# Substitutions in a minibinder against a molybdopterin synthase sulfur carrier subunit

The target is the molybdopterin synthase sulfur carrier subunit from an unclassified member of the Bacillota.

Target sequence: MVKVKVKVVANICDLVAGGADQEISMPADSTLADLLQKLIADSGEKFRHRIFSEDSQESDVVRKDIRLLINGRDYIFVEGLDSLLEDGDRVSIMPLMGGG

The site spans a strand surface bearing target Val9, Leu69 and Met94, a loop running from Asn71 to Asp74, and a helix carrying Ile76 and Phe77. Target Lys7, Arg67, Arg73 and Arg90 add positive charge. The binder is a 78-residue minibinder that meets this site with its first two helices.

Starting binder sequence: SPKAFFEPKLMAAHEQFFGLQYKQQLLPPNAEFDRLAKEFFDIFTENMFAKDGEKTFEEYSAAHDRMMELLRQMKALQ

The predicted pose of the binder on its target:
């Protein structure tokens, strides 16, 4: 088992069952995709639809207004949804904010 | 709260960083860029995962200032 800290930011945290800050135990060799599926299973379809596009030509396309970070690095610069999770990883799920 | 005040600013700084990382993938590898980027990741992560009350306004402000300076230095390498 690996333990991952999850931060869900802004109004997205209202859709997640465990709240904005949680620690989740995952099986060894779990991916970012596996973590998202666990969060969806716990939270329901509103959370799923906030993260994944409904009208994509392919399933499991993350909405363009969502950032998924692994230790501060956007998942697209790691291995995408196939990125492996390690014990102590910090995953952030946050909306695209635009300029600050 | 200091956390609530700075969270949007940290996220906005990260959006600038995303743009620099995307551009960097189109350029030759640069070890100095990678070193600055790692410091940026670490500061961002520590401050976003800090608990309420763990950090002062001044600590968040210093972290944000350092993140903005790192962005400036990374941009100068491109």

All structures and binding outcomes here come from computation rather than experiment. Each trial makes one substitution in the binder and is compared with the baseline, the best design so far.

## Trial 1: p.Gln25Ala

p.Gln25Ala is a predicted loss for binding. Gln25, on binder helix 1, rests against target Phe77, whereas alanine hardly reaches the ring. The shorter side chain probably gives up useful packing. The starting design remains the baseline.

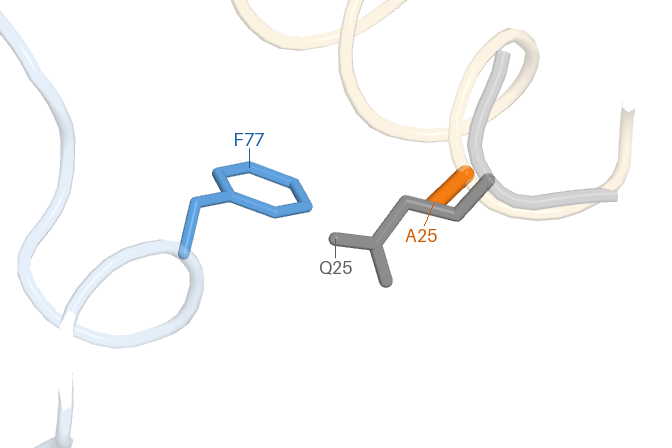
Close-up of p.Gln25Ala beside target Phe77, with the old side chain gray, the new one orange and the target blue. Here and below, any dashes link polar atoms that lie close in one sampled model; the text follows the consensus of the predictions, so the two can differ.

## Trial 2: p.Phe18Lys

In this binder, p.Phe18Lys sharply reduces predicted binding. Phe18, on helix 1, sits among target Arg67, Asp74, Ile76 and Phe77. Lysine keeps Phe77 and forms a salt bridge with Asp74, but loses Ile76 and brings a positive charge near Arg67. Binder Tyr22 picks up Ile76, yet the missing ring and the charge repulsion likely outweigh the new contacts. Phe18 stays.

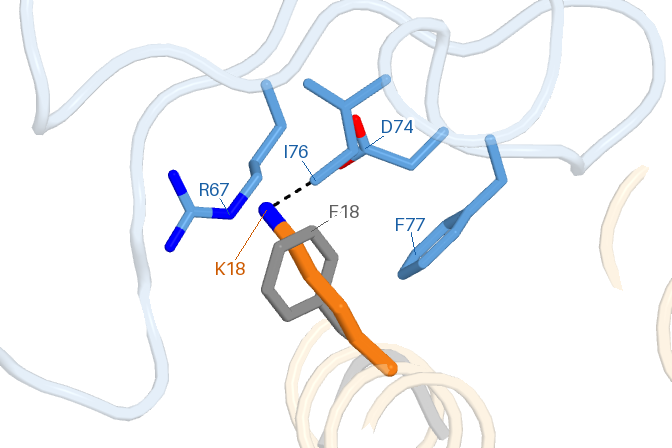
p.Phe18Lys among target Arg67, Asp74, Ile76 and Phe77.

## Trial 3: p.His14Met

If p.His14Met is applied, binding is expected to fall steeply. His14, on binder helix 1, lies against target Leu69 and hydrogen-bonds to the backbone of target Gly72. Methionine has no equivalent hydrogen-bonding group, but the variant cannot be placed reliably on the target, so its contacts offer no explanation. His14 is kept.

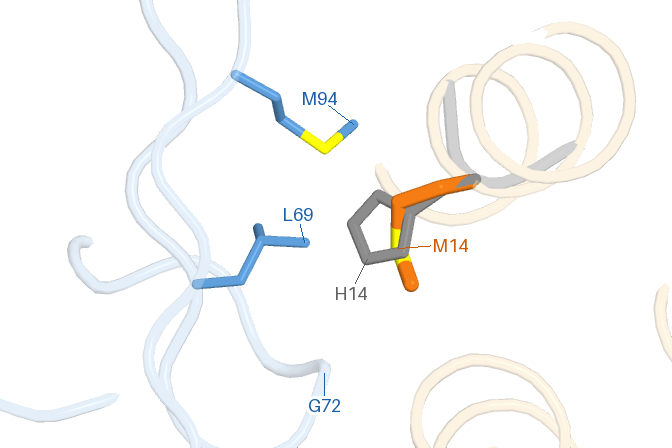
p.His14Met laid onto the earlier design's pose, with target Leu69, Gly72 and Met94.

## Trial 4: p.His14Gln

Following p.His14Gln, modelled binding is greatly reduced. Glutamine preserves both the packing against target Leu69 and the hydrogen bond to target Gly72, so the contacts do not explain the loss. Taken with the methionine result, this suggests a need for the particular shape of histidine's rigid, polar ring. The baseline is unchanged.

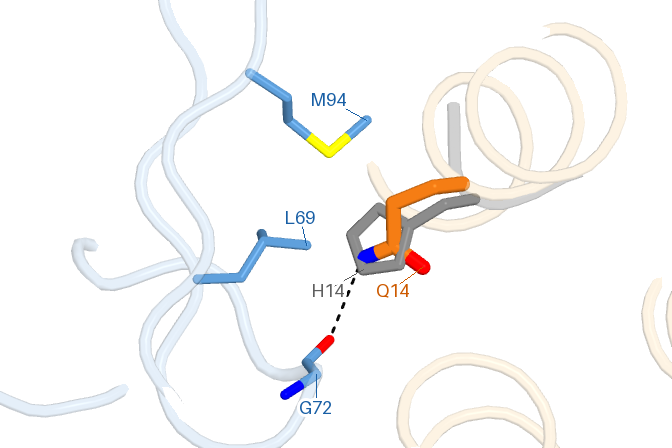
p.His14Gln beside target Leu69, Gly72 and Met94.

## Trial 5: p.Tyr22Lys

p.Tyr22Lys is a computed gain for binding. At this helix 1 position, tyrosine and lysine both lean on target Phe77, so no new partner accounts for the gain. A flexible chain with a polar tip may fit here more easily than a bulky ring. Lys22 enters the baseline.

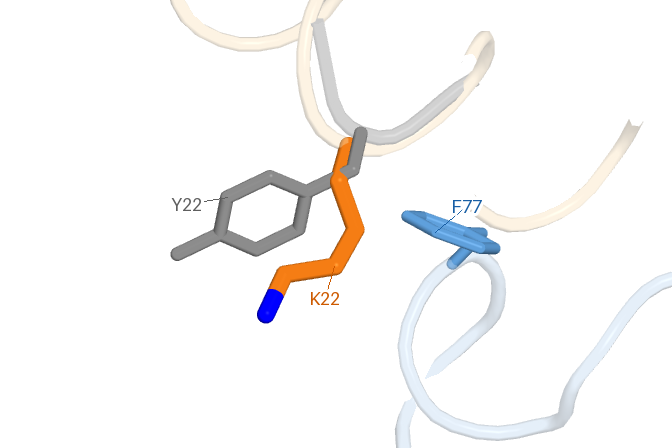
p.Tyr22Lys next to target Phe77.

## Trial 6: p.Gln21Met

In this binder, p.Gln21Met boosts predicted binding. The helix 1 side chain touches target Phe77 both before and after. Methionine is less polar than glutamine, but the unchanged contact leaves the cause of the gain open. Met21 is carried forward with Lys22.

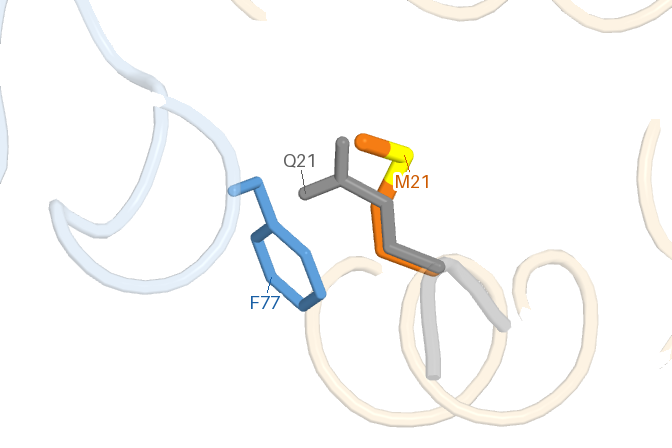
p.Gln21Met next to target Phe77.

## Trial 7: p.Phe41Ser

With p.Phe41Ser applied, binding is expected to go up. Phe41, on binder helix 2, presses against target Gly72 and Arg73, while serine touches only Gly72. The large ring may crowd this loop, which a small polar residue could accommodate better. Ser41 joins Met21 and Lys22 in the baseline.

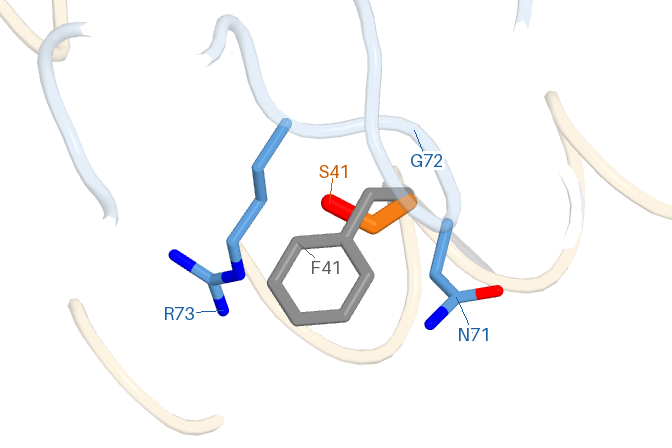
p.Phe41Ser beside target Asn71, Gly72 and Arg73.

## Trial 8: p.Met48Ile

Following p.Met48Ile, predicted binding is essentially unaltered. Met48, on helix 2, rests on target Val9, whereas the shorter, branched isoleucine only grazes target Lys7, Val9 and Ser92. Binder Thr45 also loses its packing and backbone hydrogen bond with target Asn71. The contacts do not show why these losses cost so little. Met48 stays.

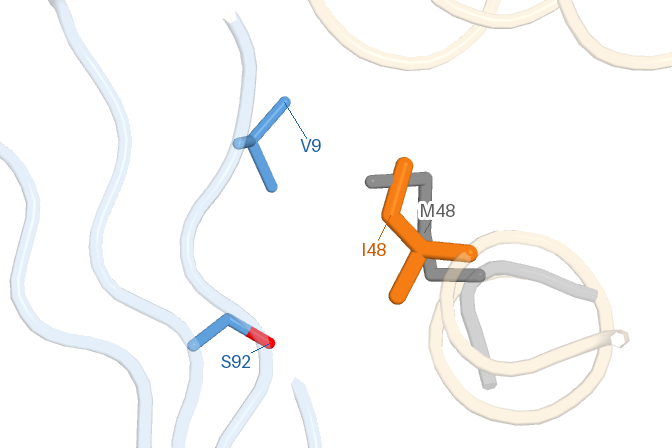
p.Met48Ile near target Val9 and Ser92.

## Trial 9: p.Phe18Tyr

p.Phe18Tyr is roughly binding-neutral in the model. Tyrosine keeps the contacts that phenylalanine makes with target Arg67, Asp74, Ile76 and Phe77. The shared aromatic ring seems to do the work, with the hydroxyl adding little. The baseline keeps Phe18.

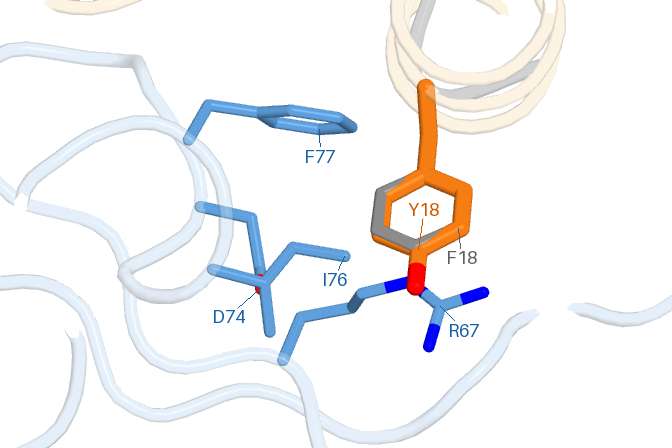
p.Phe18Tyr among target Arg67, Asp74, Ile76 and Phe77.

## Trial 10: p.Gln25Met

In this binder, p.Gln25Met does not appreciably alter predicted binding. Methionine lies against target Phe77, as glutamine does. Given the earlier loss with alanine, reaching the ring appears to matter more than polarity. Gln25 is retained.

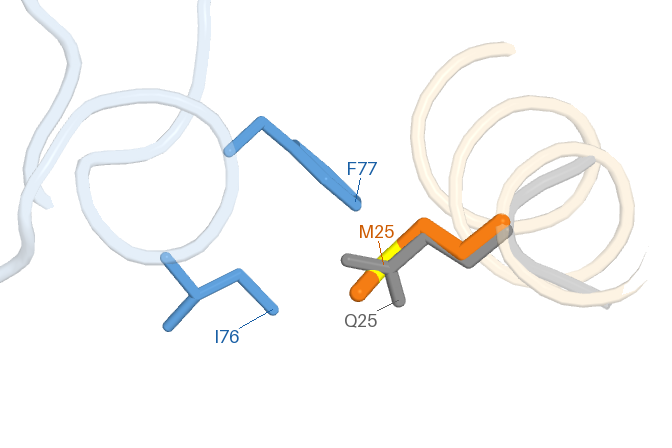
p.Gln25Met near target Ile76 and Phe77.

## Trial 11: p.Ala12Ile

If p.Ala12Ile is applied, binding is expected to stay about flat. Ala12, on binder helix 1, has no consistent partner, and the larger isoleucine reaches target Met97. That residue lies in a loop near the target's C terminus, where extra hydrophobic contact may be worth little. Ala12 stays.

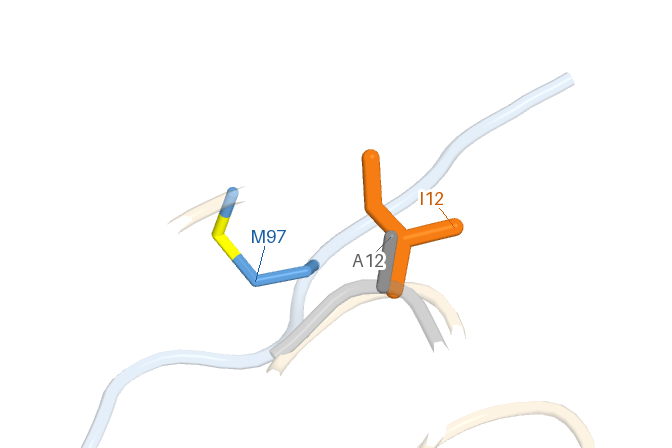
p.Ala12Ile beside target Met97.

## Trial 12: p.Met21Gly

Following p.Met21Gly, computed binding is about the same. Removing the side chain nearly abolishes this position's contact with target Phe77, while binder Phe17 gains contact with target Arg73. That may compensate, but the result argues against methionine's packing being essential. Met21 remains in the baseline.

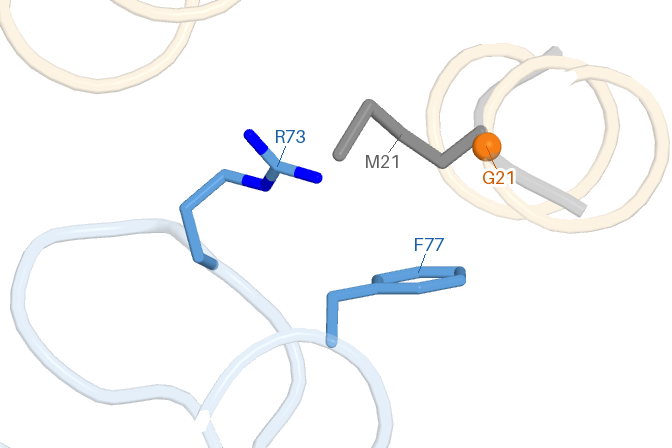
p.Met21Gly with target Arg73 and Phe77.

## Trial 13: p.Thr45Glu

p.Thr45Glu is a large predicted loss for binding. Thr45, on helix 2, hydrogen-bonds to the backbone of target Asn71 and Gly72 and nestles against Asn71 and Arg90. Glutamate still touches these residues and keeps the Gly72 bond, but loses the Asn71 bond and forms no salt bridge with Arg90. Binder Phe49 also slips off target Val91.

The Asn71 bond disappears at little cost with p.Met48Ile, so its loss alone is an unlikely cause. More plausibly, the longer, charged side chain fits poorly and disturbs nearby packing. Thr45 is kept.

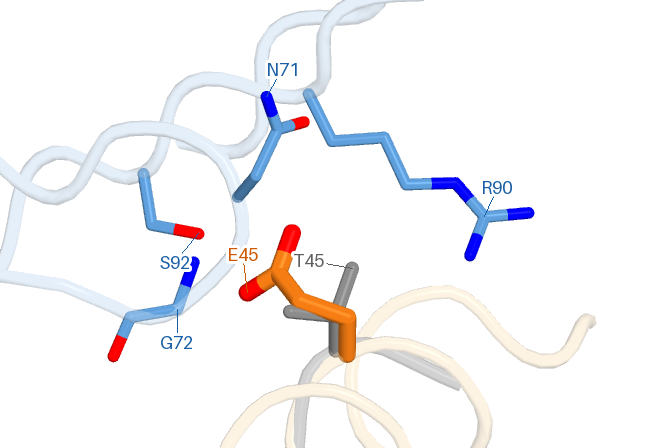
p.Thr45Glu among target Asn71, Gly72, Arg90 and Ser92.

## Trial 14: p.Met21Glu

In this binder, p.Met21Glu makes little difference to modelled binding. Glutamate maintains the contact with target Phe77 and adds a salt bridge to target Arg73, whose benefit may be offset by the cost of stripping water from the charges. Since glycine and glutamate both match methionine, hydrophobicity does not seem necessary here. Met21 stays.

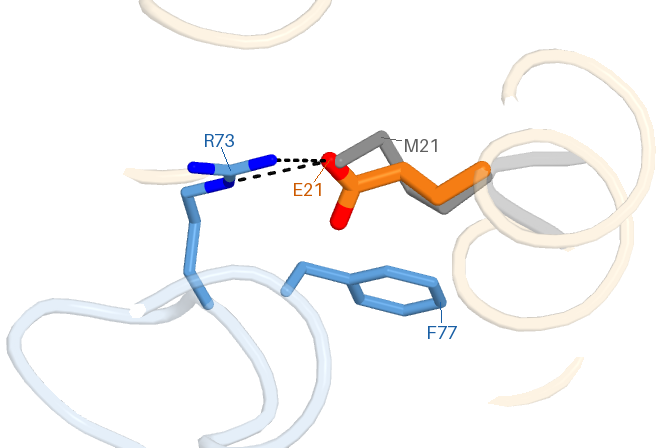
p.Met21Glu with target Arg73 and Phe77.

## Trial 15: p.Asp34Glu

With p.Asp34Glu applied, binding is predicted to stay roughly level. Asp34, on binder helix 2, only brushes target Arg73, and glutamate's extra methylene brings it within salt-bridge range. Competition from water may again limit the value of pairing with this arginine. The baseline keeps Asp34.

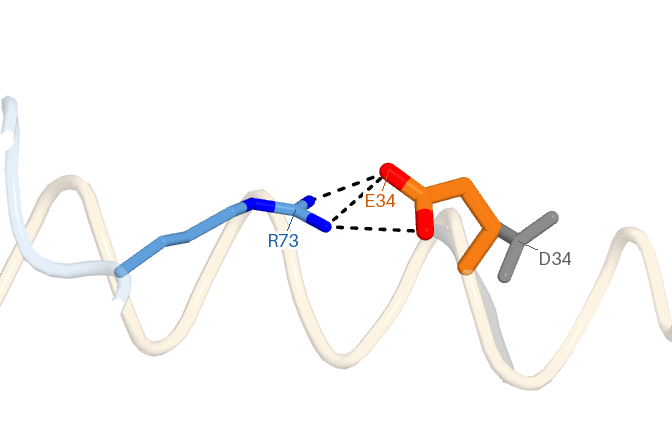
p.Asp34Glu beside target Arg73.

## Trial 16: p.Phe18Trp

Following p.Phe18Trp, predicted binding is largely unchanged. Tryptophan retains the packing against target Arg67, Asp74, Ile76 and Phe77 and adds a hydrogen bond to Asp74. All three aromatic residues fare alike while lysine fares far worse, which points to the ring as the useful feature. Phe18 is retained.

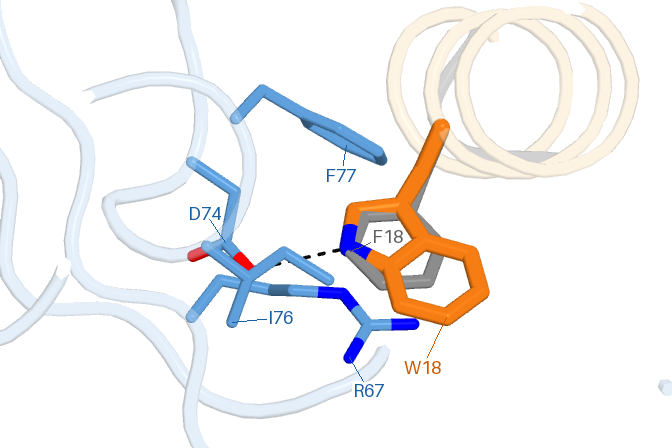
p.Phe18Trp among target Arg67, Asp74, Ile76 and Phe77.

## Trial 17: p.Glu15Arg

p.Glu15Arg is computed to be about binding-neutral. Glu15, on helix 1, forms a salt bridge with target Arg67 and touches target Leu96. Arginine gives up the bridge, but hydrogen-bonds to the Leu96 backbone and lies along target Leu96 and Met97. One set of interactions appears to replace the other despite the charge reversal. Glu15 stays.

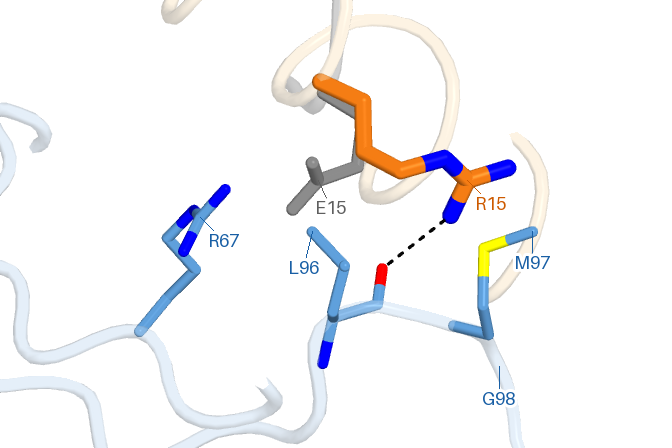
p.Glu15Arg near target Arg67, Leu96, Met97 and Gly98.

## Trial 18: p.Lys22Gln

In this binder, p.Lys22Gln leaves predicted binding much as it is. Glutamine rests against target Phe77, as lysine does. The earlier gain therefore probably owes more to replacing tyrosine with a slimmer, flexible chain than to adding positive charge. Lys22 is kept.

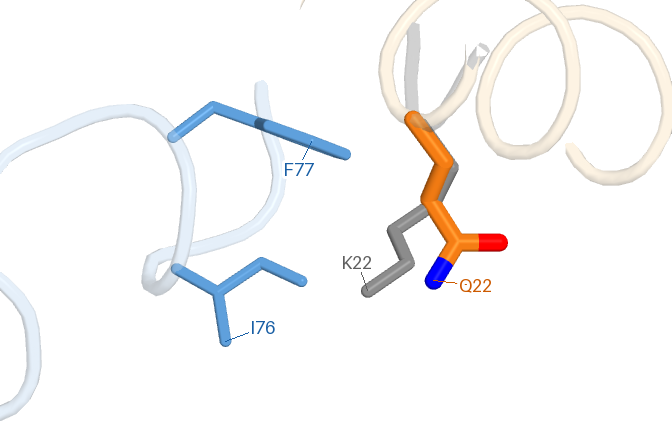
p.Lys22Gln near target Ile76 and Phe77.

## Final design: p.Gln21Met + p.Tyr22Lys + p.Phe41Ser

The best design overall carries p.Gln21Met + p.Tyr22Lys + p.Phe41Ser. Its predicted binding is far better than that of the starting design, and its interface is modelled with confidence.

Final binder sequence: SPKAFFEPKLMAAHEQFFGLMKKQQLLPPNAEFDRLAKEFSDIFTENMFAKDGEKTFEEYSAAHDRMMELLRQMKALQ

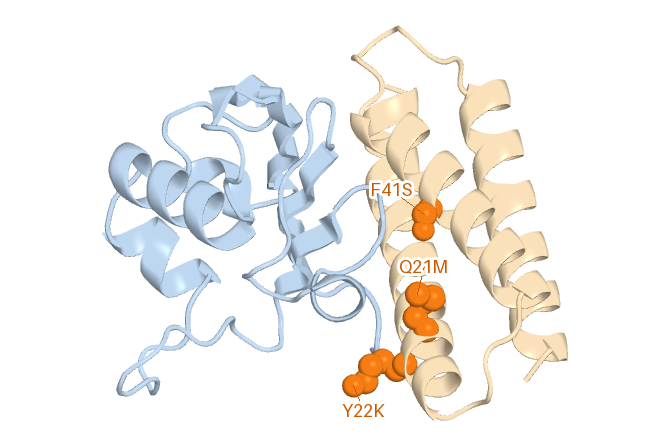
The whole final complex, with the target pale blue, the binder pale orange and the side chains from p.Gln21Met + p.Tyr22Lys + p.Phe41Ser as orange spheres.

## What this target wants from a binder

The predictions favor an interface built on binder positions 14, 18 and 45. Histidine at 14 and threonine at 45 hydrogen-bond to the target backbone around Gly72, while an aromatic residue at 18 fills the patch formed by target Arg67, Asp74, Ile76 and Phe77. Binder Met11, Phe44 and Phe49 cover the target's strand surface with hydrophobic side chains, though no trial tests their importance.

Around this core, the predictions favor small, polar serine over phenylalanine at binder position 41, flexible lysine or glutamine over tyrosine at 22, and a side chain at 25 long enough to reach target Phe77. At binder position 21, methionine improves on glutamine, but glycine and glutamate do about as well in the later baseline.

They disfavor methionine or glutamine at binder position 14, lysine at 18, glutamate at 45 and, less severely, alanine at 25. Extra salt bridges to target Arg73 and extra packing against target Met97 bring no clear predicted benefit, so an added contact is not by itself a sign of a better design.